# An antibody against a bacterial ubiquitin Mut7-C domain-containing protein

A lysine stood in a loop just beyond the end of a strand, with a glutamate shortly before it and a helix bearing an aspartate and several alanines soon after. This patch belonged to our target, a bacterial ubiquitin Mut7-C domain-containing protein.

The target sequence was: MRVQVRLHASLRKYLPPDALDDTVVVELKPGATVADAIAALRIPPNHAKIAVVDGKQSDLEAPLEEGQQLSLFPPLAGGC

The binder, an antibody Fv, started as: VH: QVQLVQSGAEVKKPGASVKVSCKASGYTFTFFRINWVRQAPGQGLEWMGWIYPLSGKTNYAQKVQGRVTMTADTSTSTAYMDLRSLRSDDTAVYYCARQDVVVVYDNKDPDIVWGQGTTVTVSS VL: DIVMTQTPLSLSVTPGQPASISCKSSQSLVDSFGDTYLYWYLQKPGQPPQLLIYEGSNRASGVPDRFSGSGSGTDFTLKISRVEAEDVGIYYCMQDMQLLLTFGQGTKVEIK

Every structure and binding effect described here was predicted by computation, not measured. Residues were numbered sequentially along each chain, without an antibody numbering scheme. A script chose the swaps and applied them to the best design so far.

## The central loop and the neighbouring helix

The first candidate had serine in place of heavy-chain Val101 and asparagine in place of light-chain Asp35, and the modelled interface improved greatly. The starting antibody had found no reliable position on the target. Now Ser101, in CDR-H3, made a backbone-to-backbone hydrogen bond with target Lys29, our loop lysine, and both touched and hydrogen-bonded to target Asp36 on the helix. Asn35, in CDR-L1, hydrogen-bonded to target Glu27.

Each swap offered a hydrogen-bond donor to an acidic residue, and removing the aspartate may also have relieved repulsion. Both were carried forward.

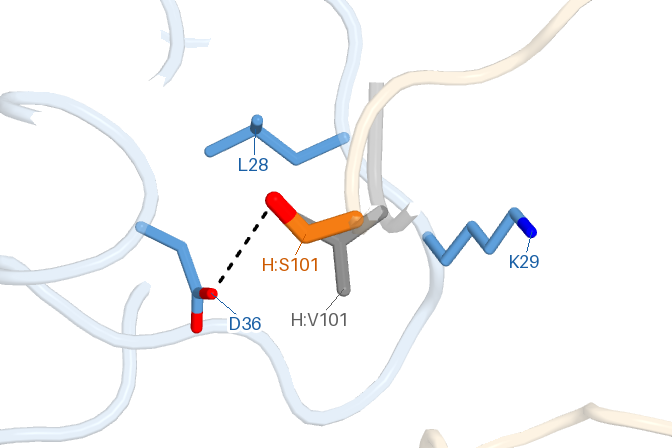
Serine (orange) in place of heavy-chain Val101 (gray), with target Leu28, Lys29 and Asp36 in blue. The close-ups each come from a single predicted structure, whose polar contacts are dashed; the discussion ignores those that don't recur across predictions.

Next came tyrosine in place of heavy-chain Asp100 and glutamine in place of heavy-chain Asp111, both in CDR-H3. Against the best design so far, the modelled interface deteriorated sharply. Position 100 kept its backbone hydrogen bond to target Lys29, but the salt bridge from position 111 to that lysine became a hydrogen bond. Heavy-chain Lys57 also lost touch with target Glu61. Removing negative charge around the lysine was a plausible cause, though the tyrosine's bulk could have contributed.

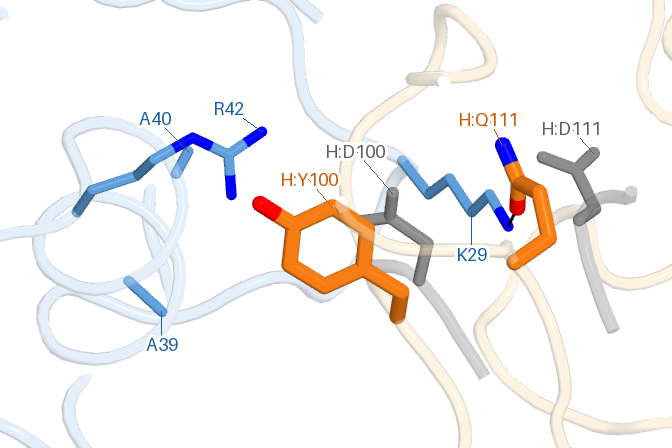
Tyrosine in place of heavy-chain Asp100 and glutamine in place of heavy-chain Asp111, with target Lys29, Ala39, Ala40 and Arg42.

With isoleucine in place of heavy-chain Phe31 and leucine in place of light-chain Tyr39, the modelled interface deteriorated severely. Phe31, in CDR-H1, had rested against target Ala39, Arg42 and Ile43, where the helix gave way to a loop. Tyr39, in CDR-L1, had only grazed target Lys29. Afterwards the antibody could not be placed with confidence. The old contacts made the phenylalanine the likelier loss, but the paired swaps left that unproven.

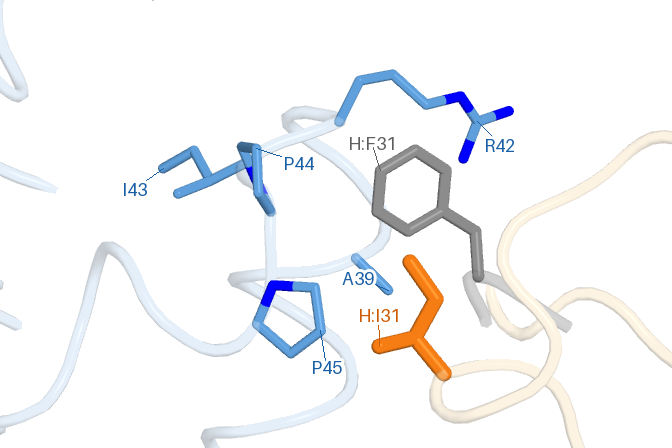
Isoleucine in place of heavy-chain Phe31, beside target Ala39, Arg42 and Ile43.

Another candidate put valine back in place of heavy-chain Ser101, and the modelled interface deteriorated by a wide margin. Valine kept the backbone bond with target Lys29 and still lay against target Asp36, but had no hydroxyl to offer the carboxylate. Contacts also vanished between heavy-chain Lys57 and target Glu61, and between light-chain Leu99 and target Ala32.

This swap isolated the serine's contribution, which probably came from its hydrogen bond. Yet the candidate still had a defined pose, unlike the starting antibody, suggesting that light-chain Asn35 had helped too.

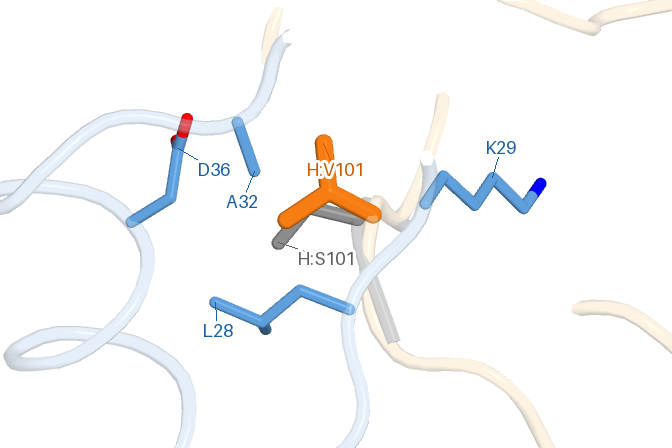
Valine in place of heavy-chain Ser101, with target Leu28, Lys29, Ala32 and Asp36.

Leucine in place of heavy-chain Ser101 was then paired with phenylalanine in place of light-chain Leu99. The modelled interface deteriorated greatly, leaving no trustworthy pose. Leucine could not reproduce the serine's hydrogen bond to target Asp36, and a ring may have crowded the spot where Leu99, in CDR-L3, had fitted against target Lys29 and Ala32. Neither swap was kept.

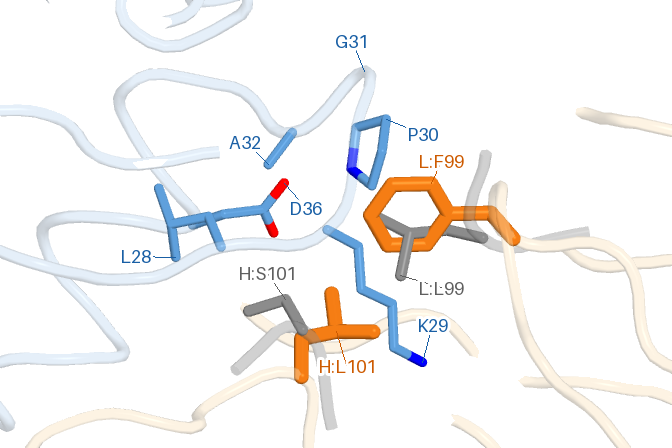
Phenylalanine in place of light-chain Leu99 and leucine in place of heavy-chain Ser101, around target Lys29, Ala32 and Asp36.

When histidine went in place of heavy-chain Phe31 and valine in place of heavy-chain Asp111, the modelled interface deteriorated steeply. No dependable arrangement of the complex emerged. Histidine offered a more polar ring where phenylalanine had met target Ala39, Arg42 and Ile43, while valine could not form the salt bridge with target Lys29. Either change, or both, might have been responsible.

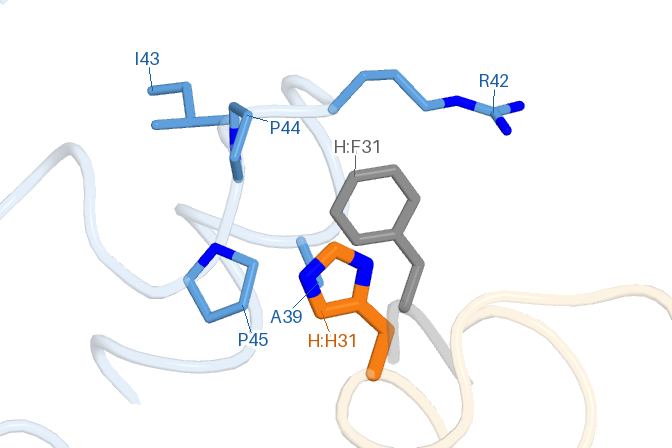
Histidine in place of heavy-chain Phe31, near target Ala39, Arg42 and Ile43.

The following candidate carried asparagine in place of heavy-chain Asp100 and tyrosine in place of light-chain Gln98. The modelled interface improved. Asn100 preserved the backbone hydrogen bond to target Lys29. In CDR-L3, Tyr98 retained the backbone pairing with target Pro30 and now also leaned against that proline.

Aromatic rings often sit well on proline, so the added packing was a reasonable explanation, although neither swap was tested alone. A charge at position 100 was evidently dispensable in this setting. Both swaps joined the best design so far.

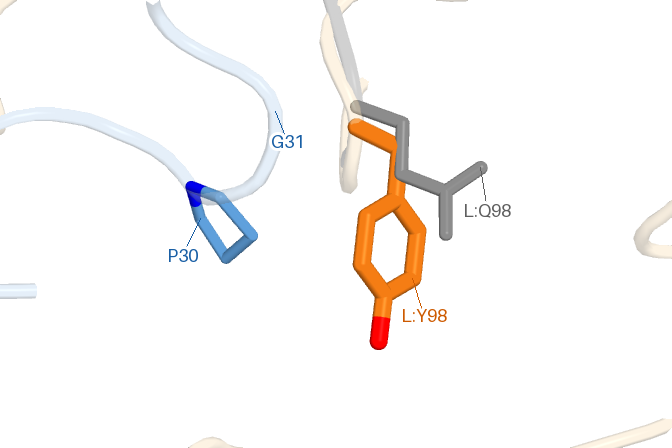
Tyrosine in place of light-chain Gln98, with target Pro30 and Gly31.

Alanine in place of heavy-chain Phe31 came on its own, and the modelled interface deteriorated. The methyl group still reached target Ala39 but fell short of Arg42 and Ile43. A new hydrogen bond from heavy-chain Tyr52 to the backbone of target Asp36 did not make up the difference. The ring seemed useful for spanning the helix end and the adjoining loop, and it stayed.

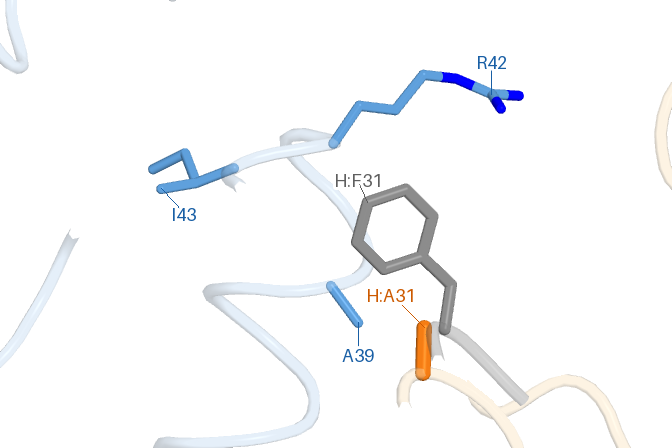
Alanine in place of heavy-chain Phe31, with target Ala39, Arg42 and Ile43.

Valine in place of heavy-chain Ser101 was then tried on the updated design. Here the modelled interface deteriorated, though less dramatically than with the earlier valine swap. The backbone bond with target Lys29 and the packing against target Asp36 survived, while the hydrogen bond to Asp36 disappeared. That strengthened the case for the hydroxyl.

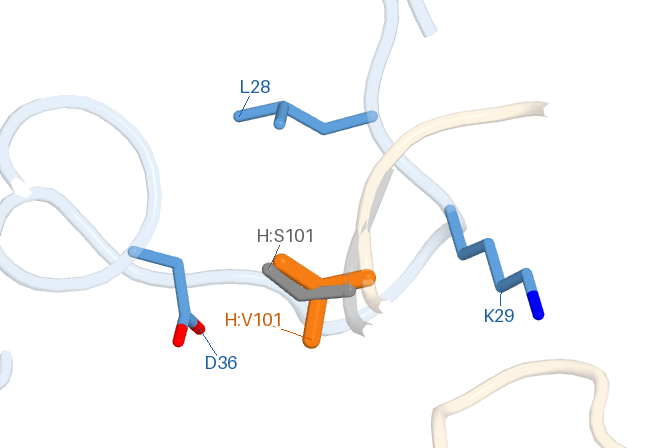
Valine in place of heavy-chain Ser101, beside target Leu28, Lys29 and Asp36.

A further candidate combined valine in place of heavy-chain Ser101 with proline in place of heavy-chain Asp109, and the modelled interface deteriorated heavily. The hydrogen bond to target Asp36 was again missing. Asp109, in CDR-H3, had brushed target Arg42, whereas proline made no lasting contact.

Other heavy-chain residues shifted as well. Phe31 left target Arg42 and Ile43 for Ala35, with which heavy-chain Tyr52 lost contact, while heavy-chain Thr28 met target Pro45 and heavy-chain Phe32 met target Ala39. Proline restricts the backbone, so it may have reshaped CDR-H3 and altered how the antibody sat.

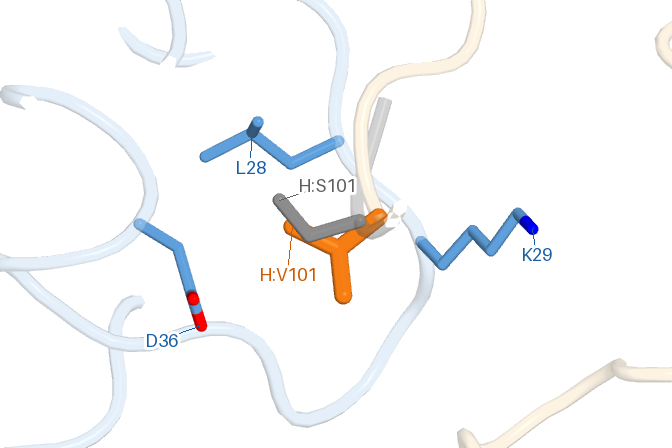
Target Leu28, Lys29 and Asp36 around valine in place of heavy-chain Ser101.

## The strands and their adjoining loops

With asparagine in place of light-chain Phe33, the modelled interface improved. This CDR-L1 phenylalanine had lain against target Arg2 and Glu66. Asparagine maintained contact with the arginine and formed a hydrogen bond to the glutamate. A small amide probably suited these charged neighbours better than a hydrophobic ring, and the swap was carried forward.

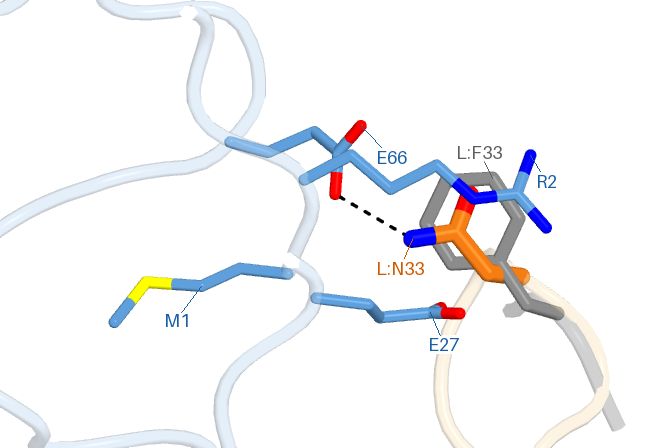
Asparagine in place of light-chain Phe33, with target Met1, Arg2, Glu27 and Glu66.

Serine in place of heavy-chain Val102 left the modelled interface essentially unchanged. The CDR-H3 valine had rested on target Ala40, while serine only skimmed target Glu27, Leu28, Lys29 and Ala40. That small hydrophobic contact apparently mattered little, but with nothing gained, the best design so far kept its valine.

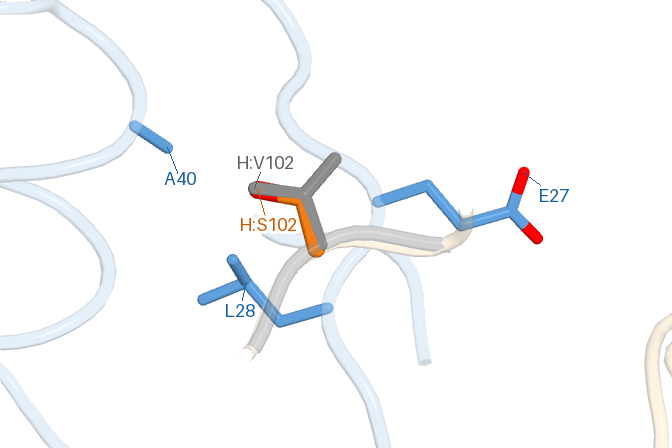
Serine in place of heavy-chain Val102, near target Glu27, Leu28 and Ala40.

Then came tryptophan in place of light-chain Asn35, together with serine in place of light-chain Leu99. The modelled interface deteriorated drastically, and the antibody's position became uncertain. Tryptophan may have been too bulky where asparagine had hydrogen-bonded to target Glu27, and serine too small to replace leucine against target Lys29 and Ala32. Since position 99 had changed only alongside other swaps, its own preference remained unclear.

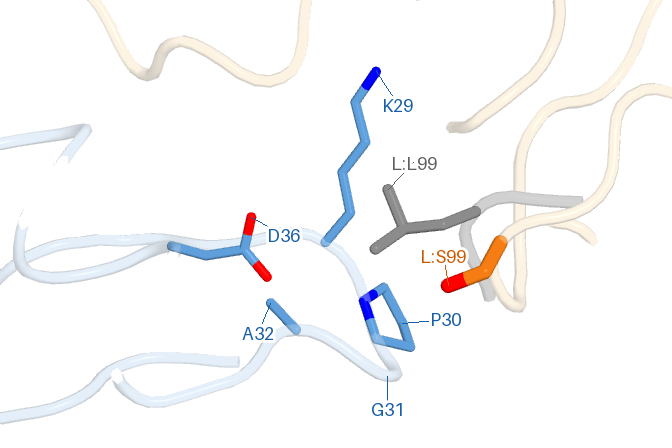
Serine in place of light-chain Leu99, with the candidate superimposed on the earlier design's pose beside target Lys29, Pro30 and Ala32.

## The helix face and the central loop

Phenylalanine went in place of heavy-chain Leu54, and the modelled interface improved. From CDR-H2, leucine had touched target Ala35 and Pro45. The ring kept those contacts and extended to target Ile38, Ala39 and Pro44. Meanwhile, heavy-chain Tyr52 lost a hydrogen bond to the backbone of target Ala35, and heavy-chain Asp109 lost a salt bridge with target Arg42. Fuller coverage of this nonpolar patch seemed to outweigh those losses, and the candidate became the best design so far.

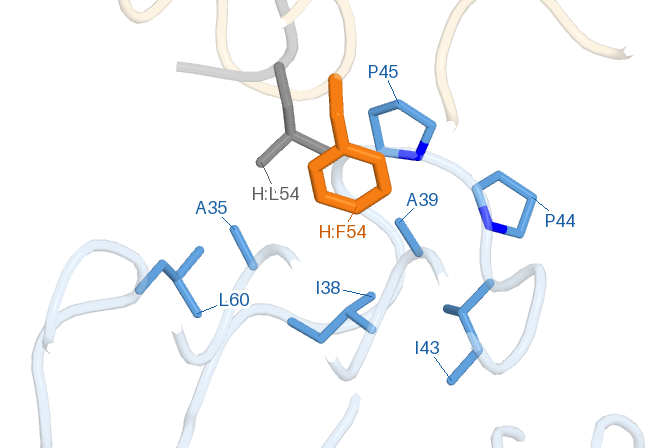
Phenylalanine in place of heavy-chain Leu54, among target Ala35, Ile38, Ala39, Pro44 and Pro45.

With arginine in place of heavy-chain Tyr52 and histidine in place of heavy-chain Val102, the modelled interface deteriorated. Tyr52, in CDR-H2, had lain against target Ala35 and Asp36, hydrogen-bonding to the latter. Arginine touched target Ala35 and Glu61, hydrogen-bonded to Thr33 and formed salt bridges with Asp36 and Glu61. Histidine, like valine, rested on target Ala40.

However, heavy-chain Phe54 came away from target Ile38, Ala39 and Pro44. Exposed salt bridges compete with water and may not have repaid that lost packing, though the cost could not be assigned to either swap.

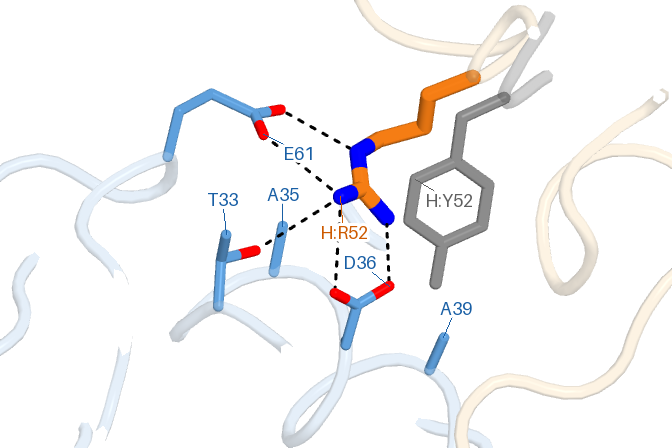
Arginine in place of heavy-chain Tyr52, with target Thr33, Ala35, Asp36 and Glu61.

Serine was tried in place of light-chain Asp96, and the modelled interface deteriorated greatly. This CDR-L3 aspartate had pressed against target Lys29 and formed a salt bridge with it. The antibody now adopted a different pose, in which serine made only glancing contact with target Asp18. Such a shift from a single swap suggested that the charge pair had helped locate the whole antibody.

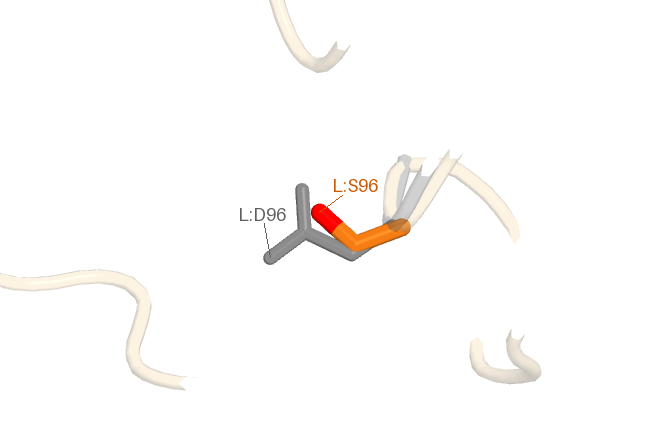
Serine in place of light-chain Asp96, with the earlier binder superimposed on the new pose and no target residue near enough to be drawn.

## The whole interface

The best design overall was the candidate that introduced heavy-chain Phe54. It also carried heavy-chain Asn100 and Ser101 and light-chain Asn33, Asn35 and Tyr98. Its modelled interface had improved greatly over the start and was predicted with confidence.

Its sequence was: VH: QVQLVQSGAEVKKPGASVKVSCKASGYTFTFFRINWVRQAPGQGLEWMGWIYPFSGKTNYAQKVQGRVTMTADTSTSTAYMDLRSLRSDDTAVYYCARQNSVVVYDNKDPDIVWGQGTTVTVSS VL: DIVMTQTPLSLSVTPGQPASISCKSSQSLVDSNGNTYLYWYLQKPGQPPQLLIYEGSNRASGVPDRFSGSGSGTDFTLKISRVEAEDVGIYYCMQDMYLLLTFGQGTKVEIK

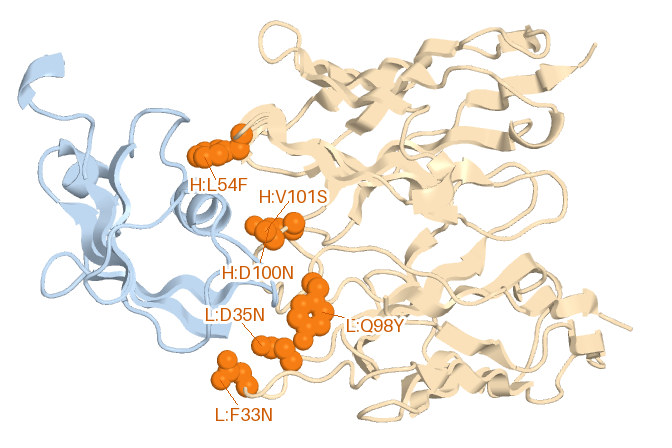
The whole final complex, with the target in pale blue, the binder in pale orange and the side chains that differed from the start as orange spheres.

So what did this target want from a binder? At target Lys29, the predictions favored acidic partners, most clearly light-chain Asp96 and probably heavy-chain Asp111. For the target's acids, they favored small, neutral hydrogen-bond donors: heavy-chain Ser101 at Asp36, light-chain Asn33 at Glu66 and, less directly tested, light-chain Asn35 at Glu27. Heavy-chain Arg33 also formed a salt bridge with target Asp36, but was never varied.

Across the helix and the loop beyond it, the predictions favored hydrophobic rings at heavy-chain positions 31 and 54. Light-chain Tyr98 against target Pro30, light-chain Leu99 against target Ala32 and heavy-chain Tyr52 on the helix had support only from paired swaps, while heavy-chain position 102 tolerated serine as well as valine.

The changes to avoid, by these predictions, were removing the lysine's salt bridges, putting a hydrophobic side chain at heavy-chain position 101, shrinking heavy-chain Phe31, and gaining polar contacts at the expense of the packing around heavy-chain Phe54.